# Shaping a nanobody against a bS18 acetyltransferase

The starting design is a nanobody that meets its target, the [ribosomal protein bS18]-alanine N-acetyltransferase of Alkalimonas, with all three CDR loops.

Target sequence: MLTIKPLTAAQLPDILSIEQQAAFAPWSLALFESCLAEDYFNFVLWDKDKLCGYYLAQQVLDEASLFNIVVAPAEQGKGFGRTLLQHMLQQAKQQYCHQVWLEVRASNTAAIALYQSAGFELTGRRKNYYQSSAGADDALVMSLKLSVS

Starting nanobody: QVQLVESGGGLVQAGDSLTLSCAASGRSILIYTMGWFRQHPGKEREFVASINGRTGSTYYADSVKGRFTISRDDVKNMVYLQMNSLKPEDTAVYYCAAGNWILGGDNAEYYYYWGQGTQVTVSS

In silico complex, binder last:
């Protein structure tokens, strides 16, 4: 039984473990703690008692930004990334946001495909935004306009 | 929600160096793109430098590249602007700003919280 519930400090130990396993550039505890604030809307996906994934997002005025979305490696390939993304978009709609922003590494083809399938469009590119010993990677800025129904 | 207070401005001679500080309170600078902007008399604010709280990536306006350095101290919740080889053209009110993690950068529209500014005057 899948449920999506608010992310709290109680989940951070498990989230940090998943972040280390699944994320390309894992967030620190300090960064997660900084996002536990009222202008953020952060959620966890549960399958019964199993933490399957999470996202962290922020609303400023009538715009939302998706900052992190992660599915635990053992739970990937089950559509949970889409489940989390759709929940985030519905939360933004309920708060009367009319646009959602995100940033993604240009080489992250799976995430880009997910975002495009949800209607996100490329709106910008930052050349060599990410630096590593293997070279540089661009950041893509993508957006989705939310319809007023 | 975040309050920003700049300091370190003043009157200096061309060729001098000066360090501006921005003290942030209420929220961590890690959750913002932090920027420095400046406003010349009678002009609109212009971008100087930015640092992303998540990645640490820095960006500079062409007019200051190689002379100015943006940095931060996450423990003290401070942002700095080291200004070297100052020119009369650098005379302006300098503003610290906190903006959108994604959209912040050189566009002032995406900075939501601003300090009151500190005057820098460079005489020849």
């Amino acid at each position: 039984m899948l449920t999506i519930k608010p992310l709290t400090a109680a989940q951070l130990p498990d989230i940090l473990s998943i972040e280390q396993q699944a994320a390309f550039a894992p967030w620190s505890l300090a960064l997660f703690e900084s996002c536990l604030a009222e202008d953020y809307f952060n959620f966890v996906l549960w399958d019964k008692d199993k933490l399957c994934g999470y996202y962290l997002a922020q609303q400023v005025l009538d715009e939302a930004s998706l900052f992190n979305i992660v599915v635990a490696p053992a739970e990937q390939g089950k559509g949970f990334g889409r489940t989390l993304l759709q929940h985030m978009l519905q939360q933004a709609k309920q708060q009367y946001c009319h646009q959602v922003w995100l940033e993604v590494r240009a080489s992250n083809t799976a995430a880009i495909a997910l975002y495009q399938s949800a209607g996100f469009e490329l709106t910008g590119r930052r050349k060599n935004y990410y630096q590593s010993s293997a070279g540089a990677d661009d950041a893509l800025v993508m957006s989705l306009k939310l319809s007023v129904s | 929600q975040v309050q920003l207070v700049e300091s370190g401005g003043g009157l200096v001679q061309a060729g001098d160096s000066l360090t501006l500080s921005c003290a942030a309170s209420g929220r961590s600078i890690l959750i913002y793109t932090m920027g420095w902007f400046r406003q010349h008399p009678g002009k609109e604010r212009e971008f100087v430098a930015s640092i992303n709280g998540r990645t640490g990536s820095t960006y500079y306006a062409d007019s200051v590249k190689g002379r100015f350095t943006i940095s931060r101290d996450d423990v003290k919740n401070m942002v700095y602007l080291q200004m070297n080889s100052l020119k009369p053209e650098d005379t302006a009110v300098y503003y610290c700003a906190a903006g959108n993690w994604i959209l912040g950068g050189d566009n002032a529209e995406y900075y939501y919280y601003w300090g009151q500014g500190t005057q820098v005057t460079v005489s020849s």

Numbering runs sequentially along each chain, without an antibody scheme. The nanobody's CDR1 lies near the target's Ser34, Asp39 and Tyr40, its CDR2 meets the loop carrying Tyr129, and its CDR3 reaches strands bearing Val60, Phe67 and Trp101.

All structures here are modeled, and the effects on binding are estimates that no experiment has tested. Each variant is compared with the reference, the best design up to that point.

## The CDR3 tip and neighboring CDR2

What happens when the nanobody's Ile102 becomes glutamine, I102Q? The predicted effect is strongly negative. Isoleucine nestles among the target's Phe67, Trp101, Leu102 and Glu103, while its backbone hydrogen-bonds to Arg126. With glutamine the nanobody cannot be placed reliably, suggesting that a polar amide suits this largely hydrophobic patch poorly.

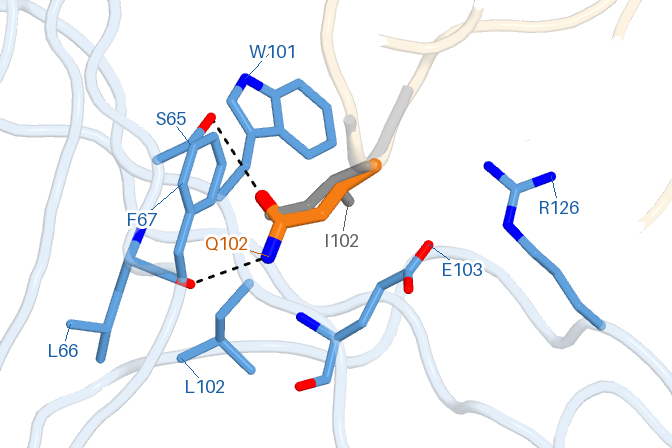
I102Q near the target's Phe67, Trp101 and Arg126, with the old side chain gray, the new one orange and target residues blue. Each close-up shows one of several predicted models, with close polar atoms joined by dashes; the text goes by what most predictions agree on, which may be fewer bonds.

Does Y59R, in CDR2, make a difference? Predicted binding is about the same. Tyrosine only grazes the target's Arg126 and Tyr129, and arginine puts a positive charge near Arg126. The position may be peripheral enough to tolerate that repulsion.

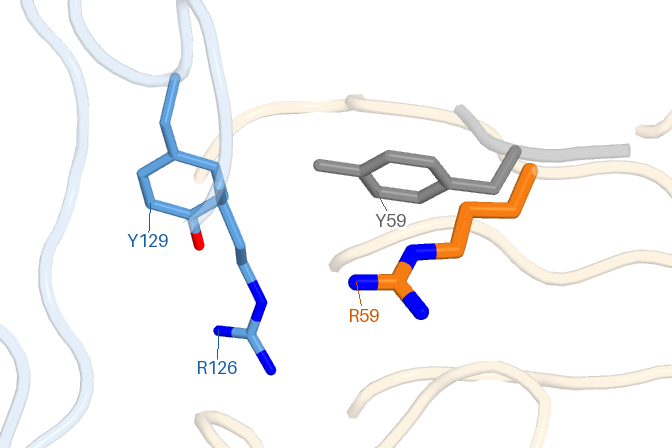
Y59R beside the target's Arg126 and Tyr129.

How does proline fare at the CDR3 tip, in I102P? It is predicted to impair binding. Isoleucine's contacts give way to an uncertain binding arrangement. Proline is nonpolar, but its ring constrains the backbone and probably cannot fill the same space.

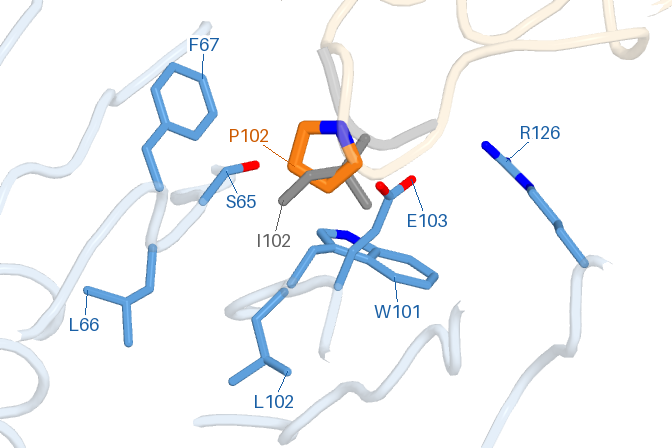
I102P with the target's Phe67, Trp101, Leu102 and Arg126.

What about asparagine there, I102N? The result is a large predicted loss, again without a dependable model of the complex. Asparagine is close to isoleucine in size, so its polarity is the likelier problem beside the target's Phe67 and Trp101.

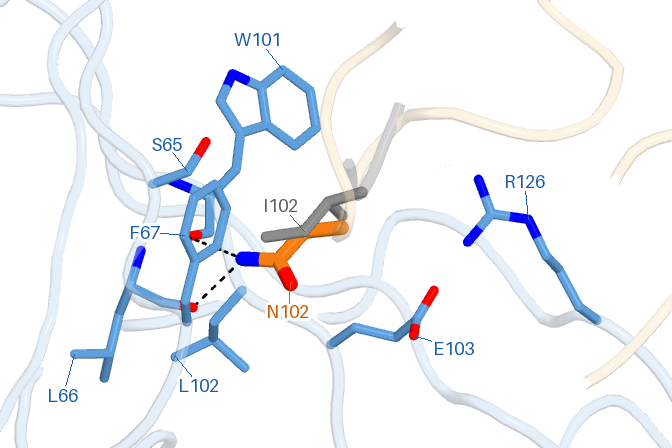
I102N with the target's Phe67, Trp101, Leu102 and Glu103.

## CDR2 along the target's Tyr129 loop

What follows from removing a hydroxyl with S57A? The prediction hardly moves. Serine's hydrogen bond to the backbone of the target's Tyr129 disappears, but alanine still touches that residue. The nanobody's Asn52, Thr55 and Tyr59 gain contacts with the target's Tyr129, Tyr130 and Arg126 respectively, which may compensate.

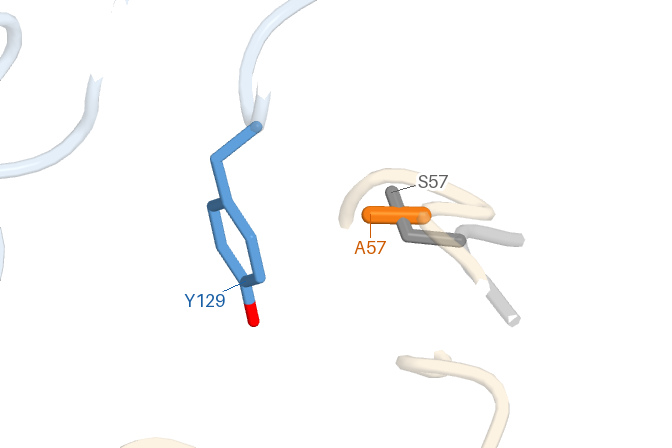
S57A next to the target's Tyr129.

How does trading charge for a hydrophobic side chain, R54L, turn out? The predicted effect is roughly neutral. Arginine forms a salt bridge with the target's Glu103, hydrogen-bonds to Tyr130 and touches Trp27 and Leu31. Leucine keeps only Trp27, and the nanobody's Thr55 stops packing against the target's Tyr129. The contacts do not explain why so little changes.

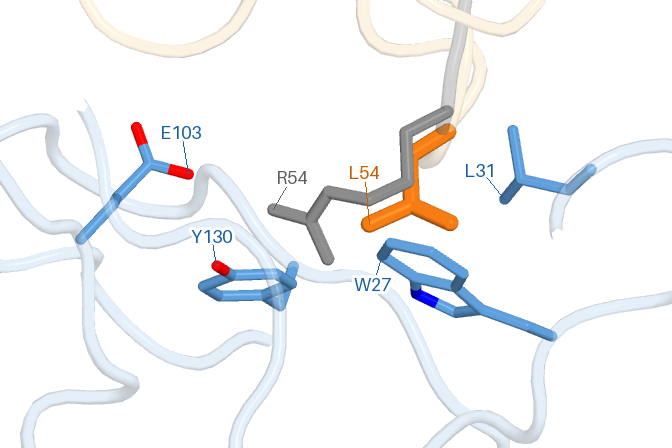
R54L among the target's Trp27, Leu31, Glu103 and Tyr130.

And if the nanobody's Asn52 is shortened to serine, N52S? This is predicted to improve binding, and the variant becomes the reference. Serine keeps the hydrogen bond to the target's Tyr129 and also rests against it. The nanobody's Arg27 and Arg54 gain hydrogen bonds to the target backbone at Ser34 and Phe67, and its Leu30 meets the target's Leu31, although Arg54 leaves the target's Trp27. The smaller residue may let the loops settle more snugly.

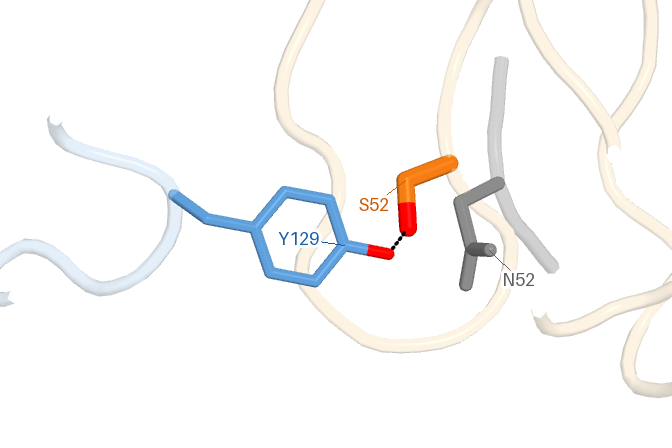
N52S beside the target's Tyr129.

With Ser52 in place, what does R54L do? This time there is a predicted loss. Leucine touches the target's Trp27 but gives up both the Glu103 salt bridge and the new bond to Phe67's backbone. Arginine seems to matter more in this setting, so a replacement's effect can depend on its neighbors.

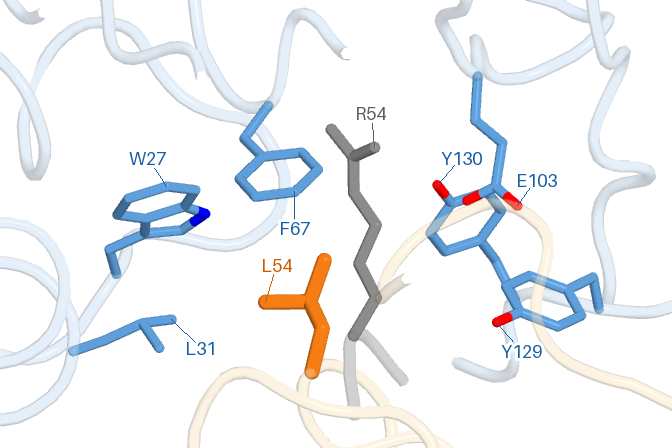
R54L in the Ser52 design, near the target's Trp27, Phe67 and Glu103.

## CDR3 against the strands

What does lysine do in place of the nanobody's Tyr112, in Y112K? It is predicted to impair binding severely. Tyrosine lies against the target's Val60, whereas lysine finds no lasting partner. The nanobody's Arg27 and Thr55 also lose hydrogen bonds to the target backbone, though its Ile102 picks up contact with the target's Trp101. A flexible, charged chain is probably a poor substitute for a ring covering valine.

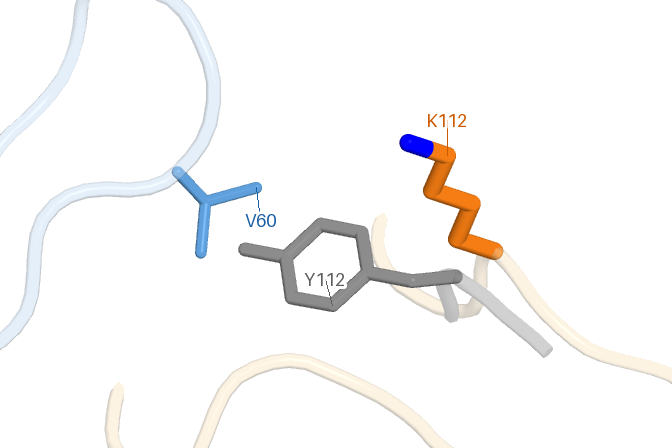
Y112K next to the target's Val60.

How does I102P behave in the current reference? The predicted effect is strongly negative. Isoleucine here contacts the target's Phe67, Leu102 and Glu103 and retains its backbone bond to Arg126. With proline the placement is again uncertain, consistent with a need for isoleucine's shape as well as its hydrophobicity.

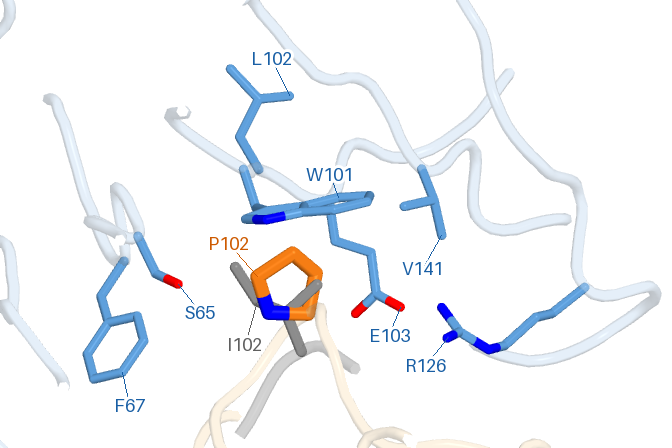
I102P in the Ser52 design, near the target's Phe67, Leu102, Glu103 and Arg126.

## The edge of CDR2

What does a much larger side chain bring in S57Y? A predicted gain makes this variant the new reference. Serine's hydrogen bond to the backbone of the target's Tyr129 is exchanged for tyrosine's contact with Asn128 and Tyr129, while the nanobody's Tyr59 loses touch with that loop. Since alanine brought no gain earlier, the broad ring is the likely benefit.

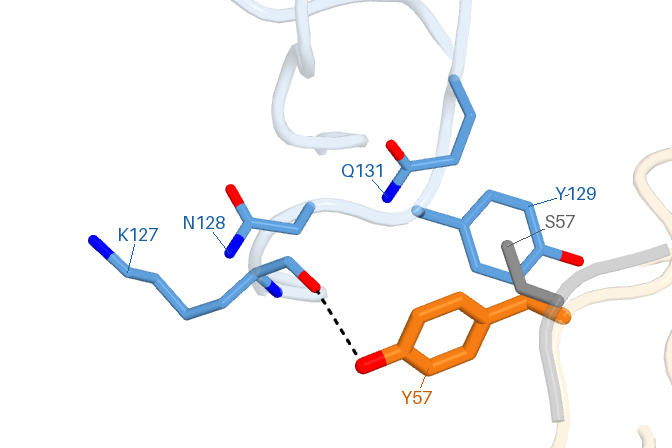
S57Y along the target's Lys127, Asn128 and Tyr129.

How does a smaller ring compare, in Y57H? Predicted binding is essentially unchanged, so the reference keeps tyrosine. Histidine still leans on the target's Tyr129 but no longer on Asn128, suggesting that a ring against Tyr129 supplies most of the advantage.

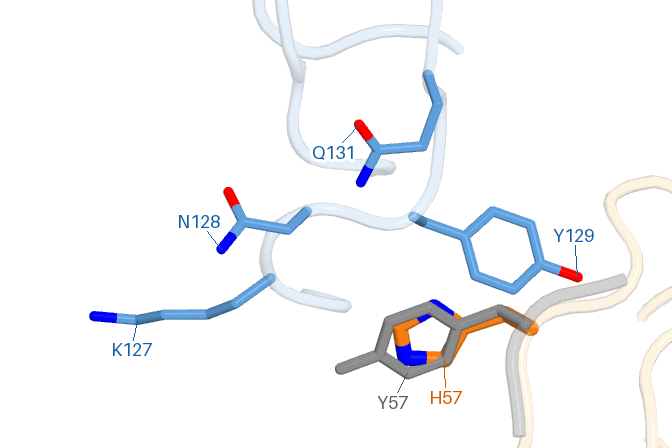
Y57H along the target's Lys127, Asn128 and Tyr129.

## The flanks of CDR3

What comes of N100H, near the start of CDR3? The predicted effect is negative. Asparagine only brushes the target's Ser65, while histidine hydrogen-bonds to it. The nanobody's Ser28, Ile102 and Gly104 also gain contacts, though its Thr55 loses a bond to the backbone of the target's Tyr129. These changes do not readily explain the result, a reminder that added contacts need not improve a design.

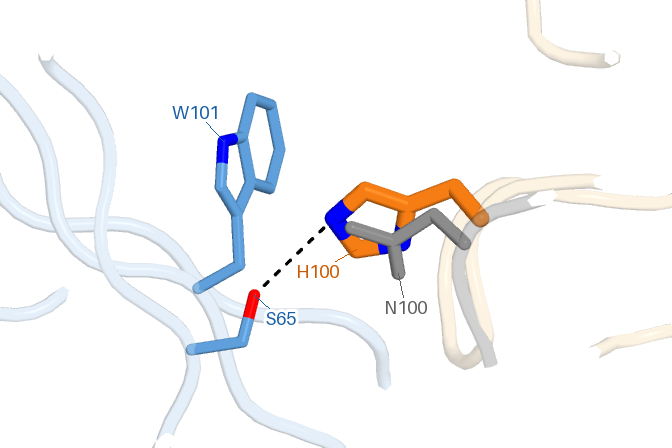
N100H near the target's Ser65 and Trp101.

How does a small, uncharged residue serve in Y112T? Binding is predicted to weaken. Threonine does not maintain tyrosine's contact with the target's Val60. The nanobody's Thr55 again loses its bond to the target backbone, despite added packing by Arg54 and Ile102. Taken with lysine, this suggests that the ring's reach and surface both count.

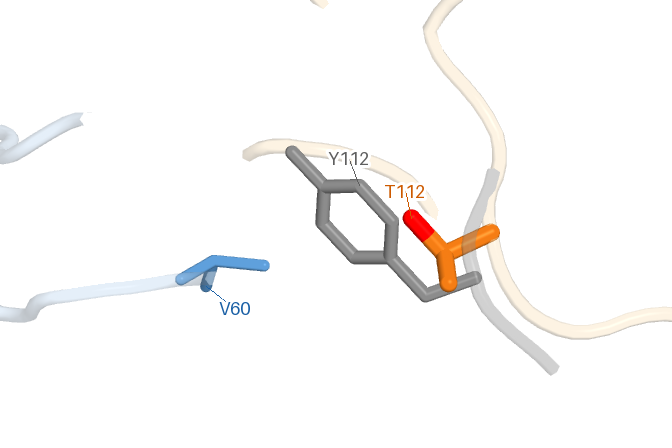
Y112T next to the target's Val60.

What happens with a positive charge two positions earlier, Y110R? The predicted effect is positive, and this variant takes over as the reference. Tyrosine scarcely reaches the target's Glu63 and Trp101, whereas arginine forms a salt bridge with the first and lies against the second. The nanobody's Arg54 also gains hydrogen bonds to the target's Tyr130 and Glu103 backbone. Arginine's long, flat-ended chain plausibly suits an acid and an aromatic ring together.

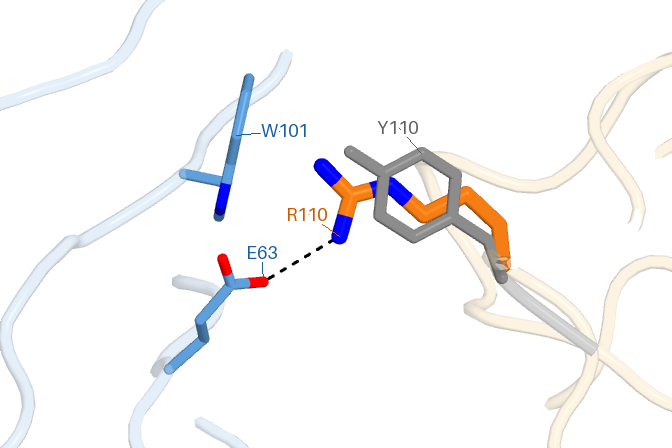
Y110R near the target's Glu63 and Trp101.

Where does histidine at that position, R110H, leave the design? It brings a large predicted loss. Neither the Glu63 salt bridge nor the contact with the target's Trp101 persists, and the nanobody's Arg54 loses its bond to the target's Glu103 backbone. Shorter and mostly neutral, histidine apparently lacks the necessary reach and charge.

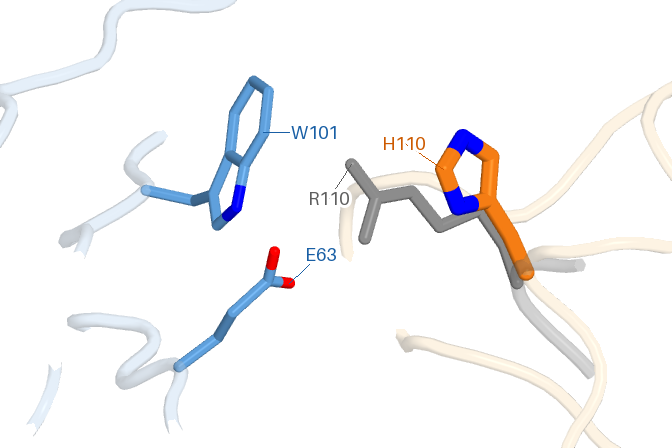
R110H near the target's Glu63 and Trp101.

## The whole interface

The best design carries N52S, S57Y and Y110R. It is predicted to bind far better than the starting nanobody, and its interface is modeled with confidence.

Final nanobody: QVQLVESGGGLVQAGDSLTLSCAASGRSILIYTMGWFRQHPGKEREFVASISGRTGYTYYADSVKGRFTISRDDVKNMVYLQMNSLKPEDTAVYYCAAGNWILGGDNAERYYYWGQGTQVTVSS

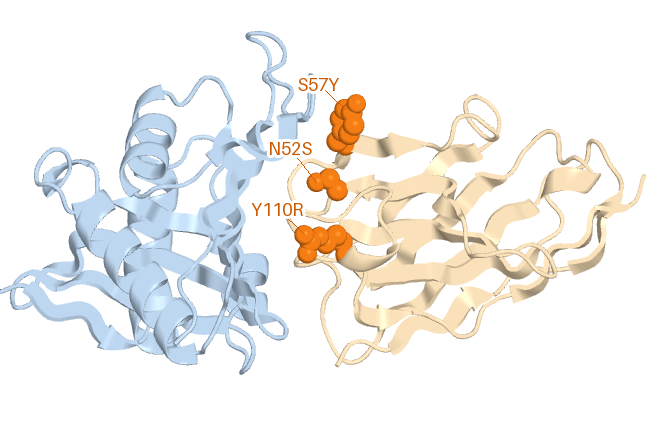
The final complex, with the target pale blue, the nanobody pale orange and side chains that differ from the start as orange spheres.

In CDR3, the predictions favor a branched hydrophobic Ile102 against the target's Phe67 and Trp101, an aromatic Tyr112 over Val60, and a long, positive Arg110 at Glu63. In CDR2, they favor a small, polar Ser52 and a ring at position 57, tyrosine or histidine, against the target's Tyr129, with Arg54 paired to its Glu103. The nanobody's Arg27, Leu30, Ile31, Thr55, Trp101 and Leu103 also contribute contacts, but were never varied.

The predictions argue against amides or proline at nanobody position 102, lysine or threonine at 112, histidine at 100 or 110, and leucine at 54 once Ser52 is present.